# Substitutions in a minibinder against a Myroides GLPGLI family protein

The target is a GLPGLI family protein from Myroides.

Target sequence: MRAFLFLLLLTSLTLSAQTKVDTNLAYKKRTLNERNIIRINYDTSNNKSYQLLIKEKELKQDIIKFFAPHLMISSLSKDIIEITEYNHEYYFLFKTPSYNIVSLAHLVYIPRINVEFLIISNNHCVTPSNSTLCYPKNDGVNCIDRQLNCAKINTKK

Starting binder: NDSDEEIEKLAEELLKFLKKNPKDPKAAAKELKKILKLVAKENPELADAVKEVEEKMEELAKAGDDAGLHEYVENAADALDDNPMNLLEFVYGQ

Predicted starting complex, target first:
Amino acid sequence: MRAFLFLLLLTSLTLSAQTKVDTNLAYKKRTLNERNIIRINYDTSNNKSYQLLIKEKELKQDIIKFFAPHLMISSLSKDIIEITEYNHEYYFLFKTPSYNIVSLAHLVYIPRINVEFLIISNNHCVTPSNSTLCYPKNDGVNCIDRQLNCAKINTKK
Amino acid sequence: NDSDEEIEKLAEELLKFLKKNPKDPKAAAKELKKILKLVAKENPELADAVKEVEEKMEELAKAGDDAGLHEYVENAADALDDNPMNLLEFVYGQ
């Protein structure tokens, strides 16, 4: 009898969207660098494709928030994420009107089921739009391309 | 995907339930089992991962390991709250 009542209460909570909890018990959402953003898929010819795991609208908002302490991003293009490979590393490329942001990706590999995900690191390099890209080194400190307009940015965990 | 969004919302509500009811992880496990049925229905490639979670919950419950059950349900719901495909990493990741 009581177990059935708890089931009804749980479904009612989902419908009402109201919670009567201590404010100190509020659930925190993941930050962008804690989220699997891309799944890498391979076809029968071993060609890669990238599957976006986050809705594009949500991802744009997360990118703006993630970089806001360091960069003001007013808008993102329709195709906001490109994945590039350079020197055996994966990178996210985010294009804005003013600059390009190149972020080192972390590969999450699950060997038992042969699944690969990409997550964003805190390691980025920024160049003006229409400039040659510069890539962050995996040391967390340097950008590989030494052009004068290449800026190093580290975001917080 | 609208079904993935529904799964994520249900997982968020389960996480809130766990915080409100920390002494009843078996009730939380029962609610997670309902969410997992939806996960397997809408994402057939996740069916094996769903089975693994259900089996582990049953093992912890039979052992009387309430703290372990609470933590396991919380971590599973946390993975689902972000994206159902995270279940693959939760179950098979090291």
């Amino acid at each position: 009898m009581r177990a059935f009542l708890f089931l009804l209460l749980l479904t009612s909570l989902t419908l009402s969207a109201q919670t009567k909890v201590d404010t100190n018990l509020a659930y925190k959402k993941r930050t962008l660098n804690e989220r699997n953003i891309i799944r890498i898929n391979y076809d029968t010819s071993n060609n890669k494709s990238y599957q976006l795991l986050i809705k594009e609208k949500e991802l744009k908002q997360d990118i703006i928030k993630f970089f806001a302490p360091h960069l003001m991003i007013s808008s993102l293009s329709k195709d906001i994420i490109e994945i590039t490979e350079y020197n055996h590393e994966y990178y996210f490329l985010f294009k804005t009107p003013s600059y390009n942001i190149v972020s080192l990706a972390h590969l999450v590999y699950i060997p038992r089921i042969n699944v690969e995900f990409l997550i964003i690191s805190n390691n980025h390099c920024v160049t003006p739009s229409n400039s040659t890209l510069c890539y962050p080194k995996n040391d967390g400190v340097n950008c590989i391309d030494r052009q004068l307009n290449c800026a190093k940015i580290n975001t917080k965990k | 995907n609208d079904s993935d969004e529904e799964i994520e919302k249900l997982a968020e509500e389960l996480l809130k339930f766990l915080k409100k009811n920390p002494k009843d992880p078996k009730a939380a496990a029962k609610e997670l089992k309902k969410i997992l049925k939806l996960v397997a229905k809408e994402n057939p490639e996740l069916a094996d991962a769903v089975k693994e979670v259900e089996e582990k919950m049953e093992e912890l419950a039979k052992a009387g390991d309430d703290a372990g059950l609470h933590e396991y349900v919380e971590n599973a719901a946390d993975a689902l709250d972000d994206n159902p495909m995270n279940l693959l990493e939760f179950v098979y990741g090291q």

All structures and outcomes described here are computed predictions, not measurements.

## 1. K19E+E89Q

Binder Lys19, in helix 1, rests against target Tyr27, while Glu89, in helix 5, hydrogen-bonds to target Asn36 and contacts Ile110. Carrying K19E+E89Q, the modelled complex appears more stable than the starting one, and this variant becomes the parent. The binder shifts position, but both new residues keep the same partners, so the contacts do not explain the gain.

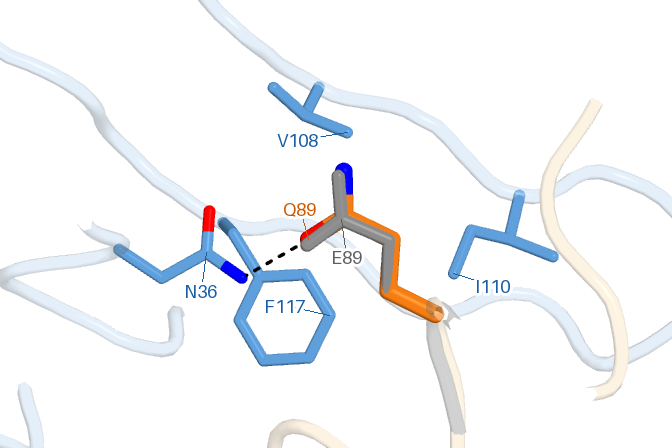
E89Q near target Asn36, Val108, Ile110 and Phe117, with the old side chain gray, the new one orange and target residues blue. Dashes in these pictures mark polar contacts in a single prediction; the text counts only contacts that most of the models share.

## 2. D78H+M85D

Binder Asp78, in helix 4, forms a salt bridge with target Arg30, and Met85, in helix 5, lies against target Leu53. Predicted affinity goes up, and both substitutions are carried forward. His78 contacts Tyr27 and makes a backbone hydrogen bond with Arg30, while Asp85 pairs with Arg39 and hydrogen-bonds to Gln51. Binder Asp81 and Asp82 also gain salt bridges to target Lys29, and Asp82 reaches Ile54. Better charge pairing may be responsible, though neither substitution is tested alone.

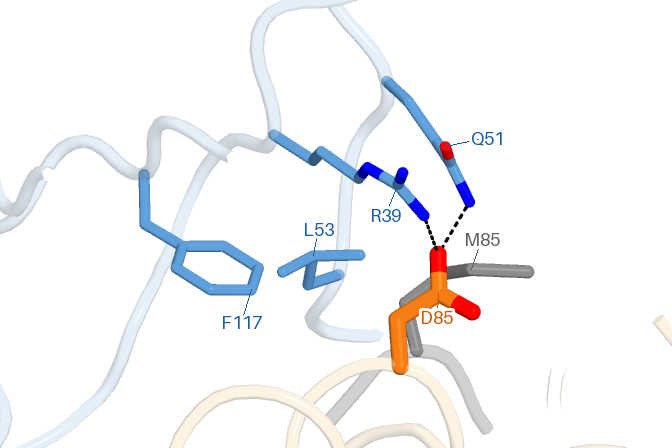
M85D near target Arg39, Gln51, Leu53 and Phe117.

## 3. Y92H

Binder Tyr92, in helix 5, packs against target Arg112 and Ile113. The prediction places Y92H below the parent, so tyrosine stays. His92 touches only Ile113, suggesting that the smaller, more polar ring cannot cover both residues.

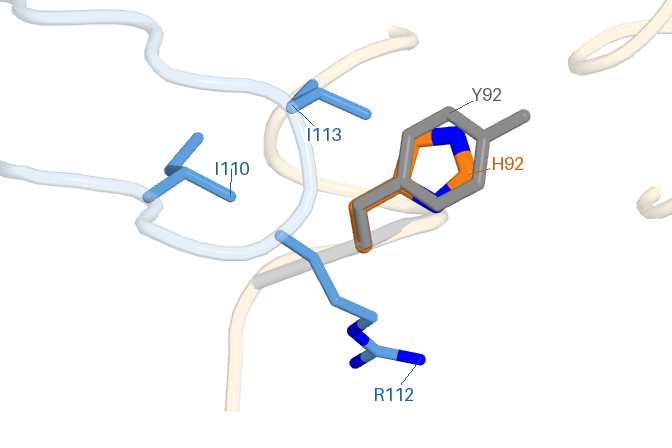
Y92H near target Ile110, Arg112 and Ile113.

## 4. N83H

Binder Asn83, in the loop before helix 5, contacts target Leu53. The predicted outcome is a gain of affinity, making N83H the new parent. His83 keeps the Leu53 contact and adds a hydrogen bond to Gln51. The imidazole probably suits this spot because it offers both a flat packing face and polar nitrogens.

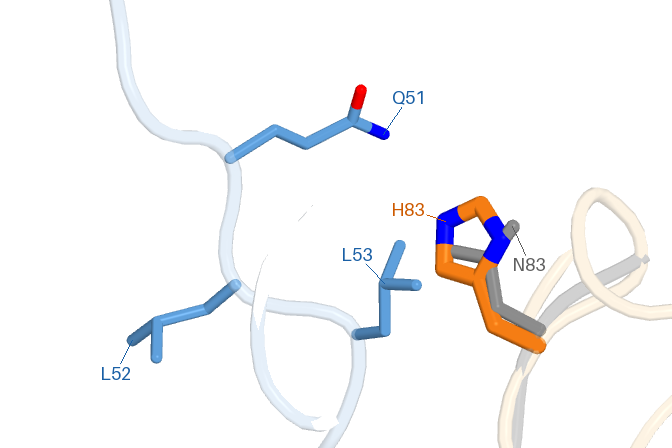
N83H near target Gln51, Leu52 and Leu53.

## 5. A67K

Binder Ala67, in helix 4, has no persistent contact with the target. In a word, the prediction for A67K is neutral, and the parent is retained. Lys67 also finds no partner, which probably makes its charge irrelevant.

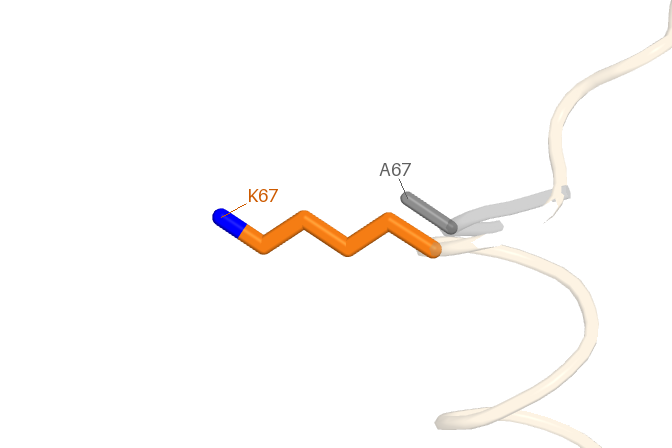
A67K, with no target residue close enough to draw.

## 6. E19D

In the parent, binder Glu19 hydrogen-bonds to the backbone of target Tyr27. With E19D, the modelled complex appears about as stable as the parent, which is kept. The shorter Asp19 loses that bond and only grazes target Lys20, while binder Asp81 gains a backbone hydrogen bond with Lys29. Either the lost bond matters little or the new one compensates.

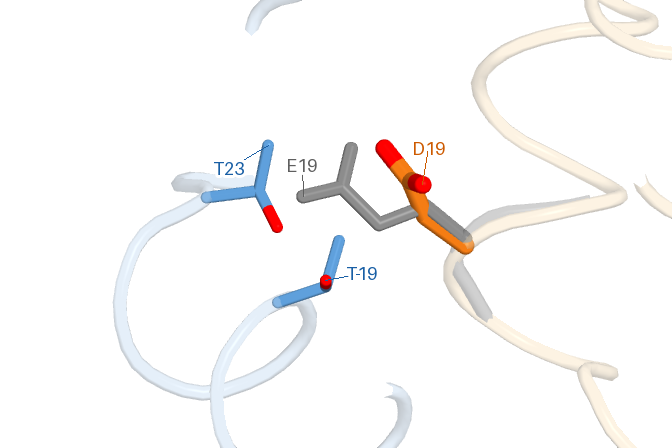
E19D near target Thr19 and Thr23.

## 7. H83Y+N86K

Binder His83 engages target Gln51 and Leu53, and Asn86, in helix 5, hydrogen-bonds to target Asn36. Predicted affinity falls sharply, and the pair is discarded. The variant cannot be placed reliably on the target, so its contacts are unknown. Tyrosine may crowd the site, or lysine may be repelled by the target's arginines, but the two effects cannot be separated.

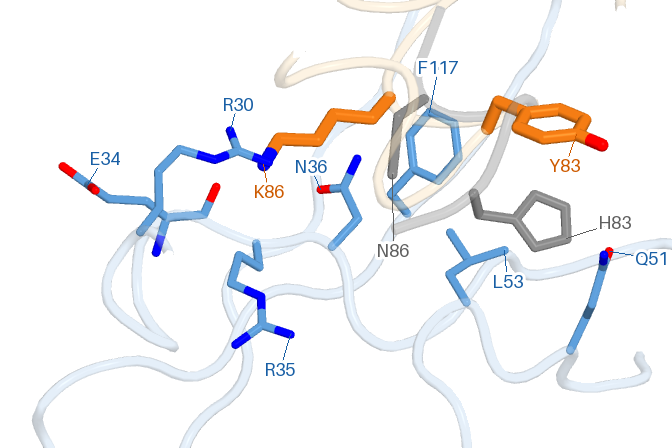
H83Y+N86K laid onto the parent's pose, near target Arg30, Arg35, Asn36, Gln51 and Leu53.

## 8. E31D+D82A

Binder Glu31, in helix 2, makes no lasting target contact. Loop residue Asp82 forms salt bridges with target Lys29 and Arg35 and touches Ile54, although it lies near the like-charged Glu58. The prediction puts this variant far below the parent, and it is dropped. Asp31 remains unengaged, Ala82 merely brushes Arg35 and Leu53, the binder moves, and His78 loses its bond to Arg30. Removing two salt bridges is the likelier cause, though D82A is not isolated.

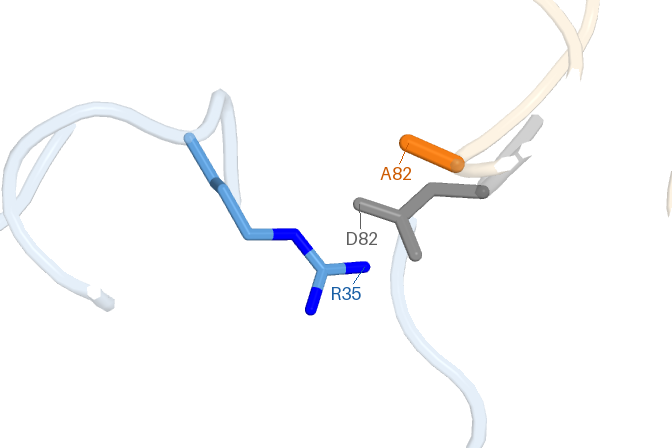
D82A near target Arg35.

## 9. K9M

Binder Lys9, in helix 1, has no stable partner on the target. Essentially no change in affinity is predicted, and K9M is not adopted. Met9 is equally unengaged. The hydrogen bond from binder His83 to target Gln51 disappears, so that bond alone may not explain the benefit of N83H.

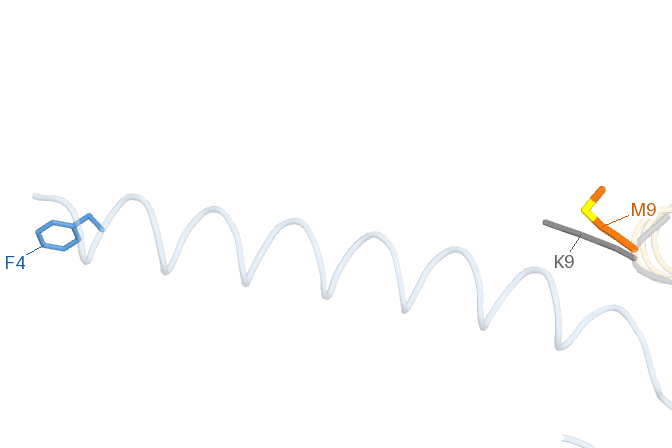
K9M near target Phe4.

## 10. E6K+L10N

Binder Glu6 and Leu10, both in helix 1, lack sustained target contacts. The computed verdict is neutral, and the parent stands. Neither Lys6 nor Asn10 engages the target, which probably explains why a charge reversal and the loss of a hydrophobic side chain are tolerated.

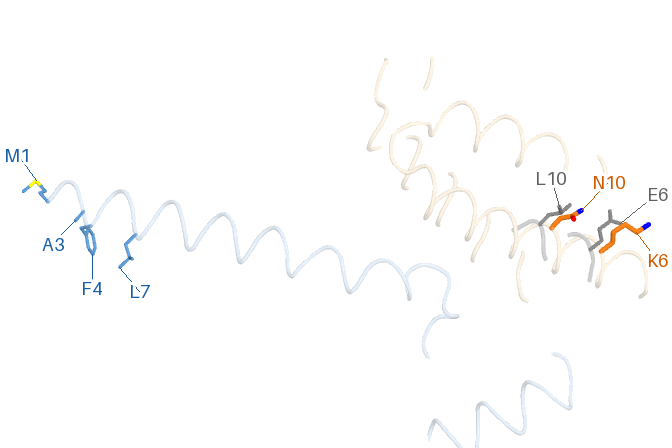
E6K+L10N near target Met1, Ala3, Phe4 and Leu7.

## 11. E55K

Binder Glu55, in helix 3, lies outside the interface. The modelled E55K complex appears about as stable as the parent, so glutamate stays. Lys55 of the binder is presumably too distant from the target for its charge to matter.

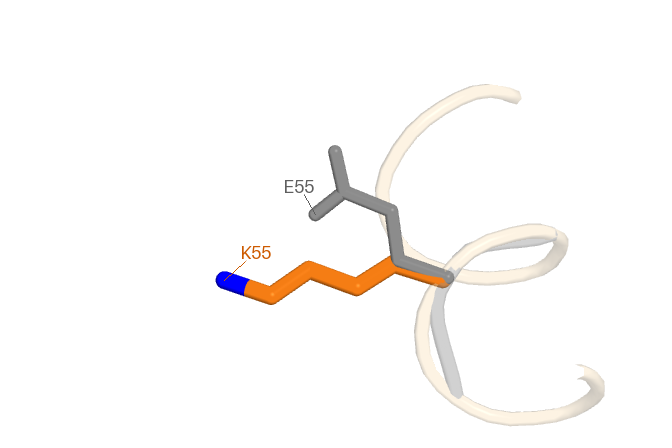
E55K, with no target residue within drawing range.

## 12. D81W

Binder Asp81, in helix 4, hydrogen-bonds to target Tyr27 and both contacts and forms a salt bridge with Lys29. Predicted affinity stays about the same, and the parent is kept. In a shifted pose, Trp81 lies against Tyr27, Lys28 and Lys29, and binder Asn75 replaces His78 in hydrogen-bonding to Arg30. Broad packing by the indole seems to offset the lost polar contacts.

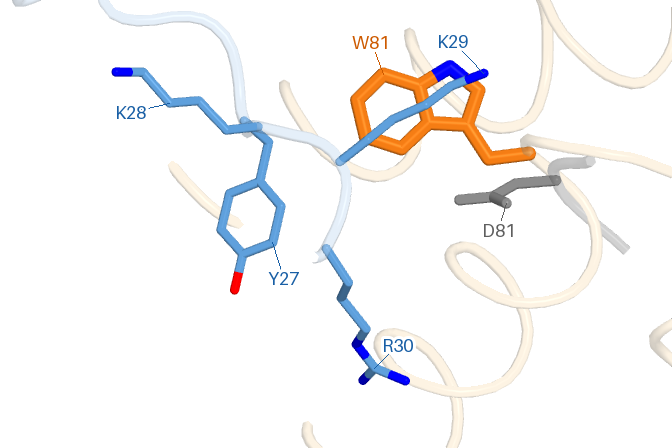
D81W near target Tyr27, Lys28, Lys29 and Arg30.

## 13. E8D+Y92L

Binder Glu8, in helix 1, forms a salt bridge with target Lys55, and Tyr92 covers target Arg112 and Ile113. The prediction ranks this pair far below the parent, and it is set aside. No dependable binding pose emerges. As with Y92H, a smaller residue at position 92 may cover too little surface, but shortening the acid at position 8 could also contribute.

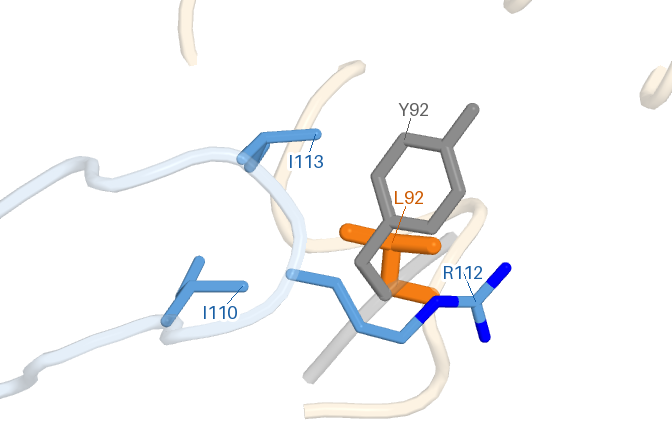
Y92L near target Ile110, Arg112 and Ile113.

## 14. E12R+D85Y

Binder Glu12, in helix 1, contacts target Tyr27, and Asp85 pairs with target Arg39. A large loss of affinity is predicted, and neither substitution is kept. Arg12 retains Tyr27 and pairs with Glu58 but comes close to the positive Lys29. Tyr85 leans on Arg39 and Gln51 without a salt bridge. Binder Asp82 gains a salt bridge to Arg30, while Lys16 loses Tyr27 and His83 loses its bond to Gln51. Repulsion at position 12 and the missing charge at 85 are both plausible causes.

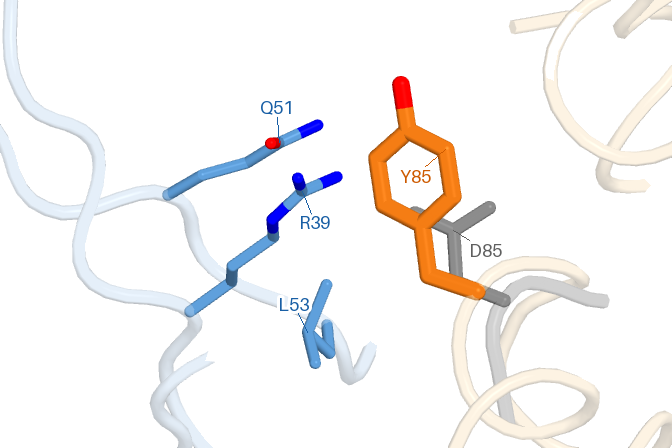
D85Y near target Arg39, Gln51 and Leu53.

## 15. K20N

Binder Lys20, in helix 1, makes no consistent target contact. The predicted effect of K20N is neutral, leaving the parent in place. Asn20 makes none either, so this position probably contributes little.

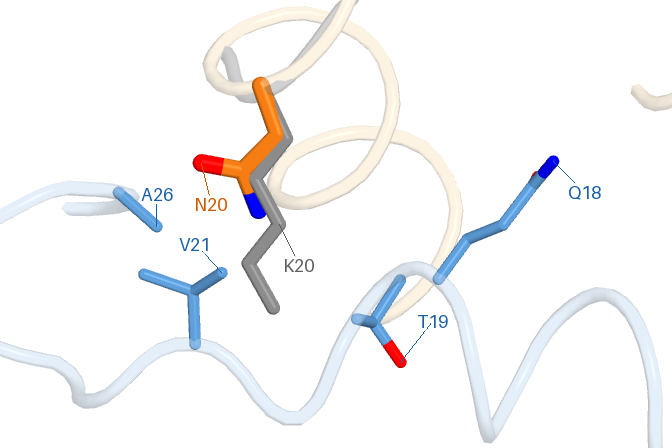
K20N near target Gln18, Thr19, Val21 and Ala26.

## 16. E8Q+H78D

Binder Glu8 pairs with target Lys55, while His78 contacts target Tyr27 and Arg30 and makes a backbone hydrogen bond with the latter. The modelled complex appears about as stable as the parent, which is retained. Gln8 hydrogen-bonds to Glu58 instead, and Asp78 keeps the Arg30 contacts and restores the original salt bridge. Binder Lys16 loses Tyr27, and Asp82 loses its salt bridge to Lys29. Gains and losses may cancel, and histidine does not appear essential at position 78.

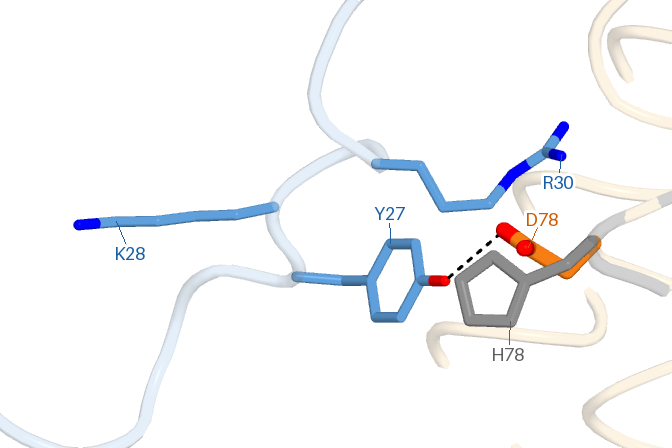
H78D near target Tyr27, Lys28 and Arg30.

## Final design and target preferences

The best design is variant 4, carrying K19E+D78H+N83H+M85D+E89Q. It is predicted to bind far better than the starting binder, with a confidently modelled interface.

Final sequence: NDSDEEIEKLAEELLKFLEKNPKDPKAAAKELKKILKLVAKENPELADAVKEVEEKMEELAKAGDDAGLHEYVENAAHALDDHPDNLLQFVYGQ

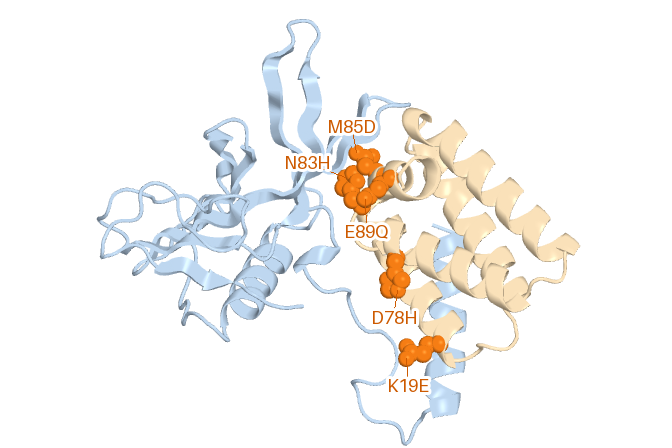
The final complex, with the target pale blue, the binder pale orange and side chains that differ from the start as orange spheres.

The predictions favor acidic binder residues facing the target's basic surface, particularly Asp82 at Lys29 and Arg35, and Asp85 at Arg39, which Glu45 also engages. The evidence for both aspartates comes from paired substitutions. Single substitutions support histidine over asparagine at position 83, beside Gln51 and Leu53, and tyrosine over histidine at 92, against Arg112 and Ile113.

In the final model, neutral amides at binder positions 86 and 89 hydrogen-bond to target Asn36, Leu88 and Gln89 cover the hydrophobic patch of Val108, Ile110, Ile113, Val115 and Phe117, and helix 1 lies along Tyr27. Position 19 accepts either acid, 78 appears to accept histidine or aspartate, and 81 takes aspartate or tryptophan. Changes at the noncontacting positions 6, 9, 10, 20, 55 and 67 bring no predicted benefit.

The predictions argue against shrinking Tyr92, removing the carboxylate at 82 or 85, and the combinations that introduce positive charge at 12 or 86.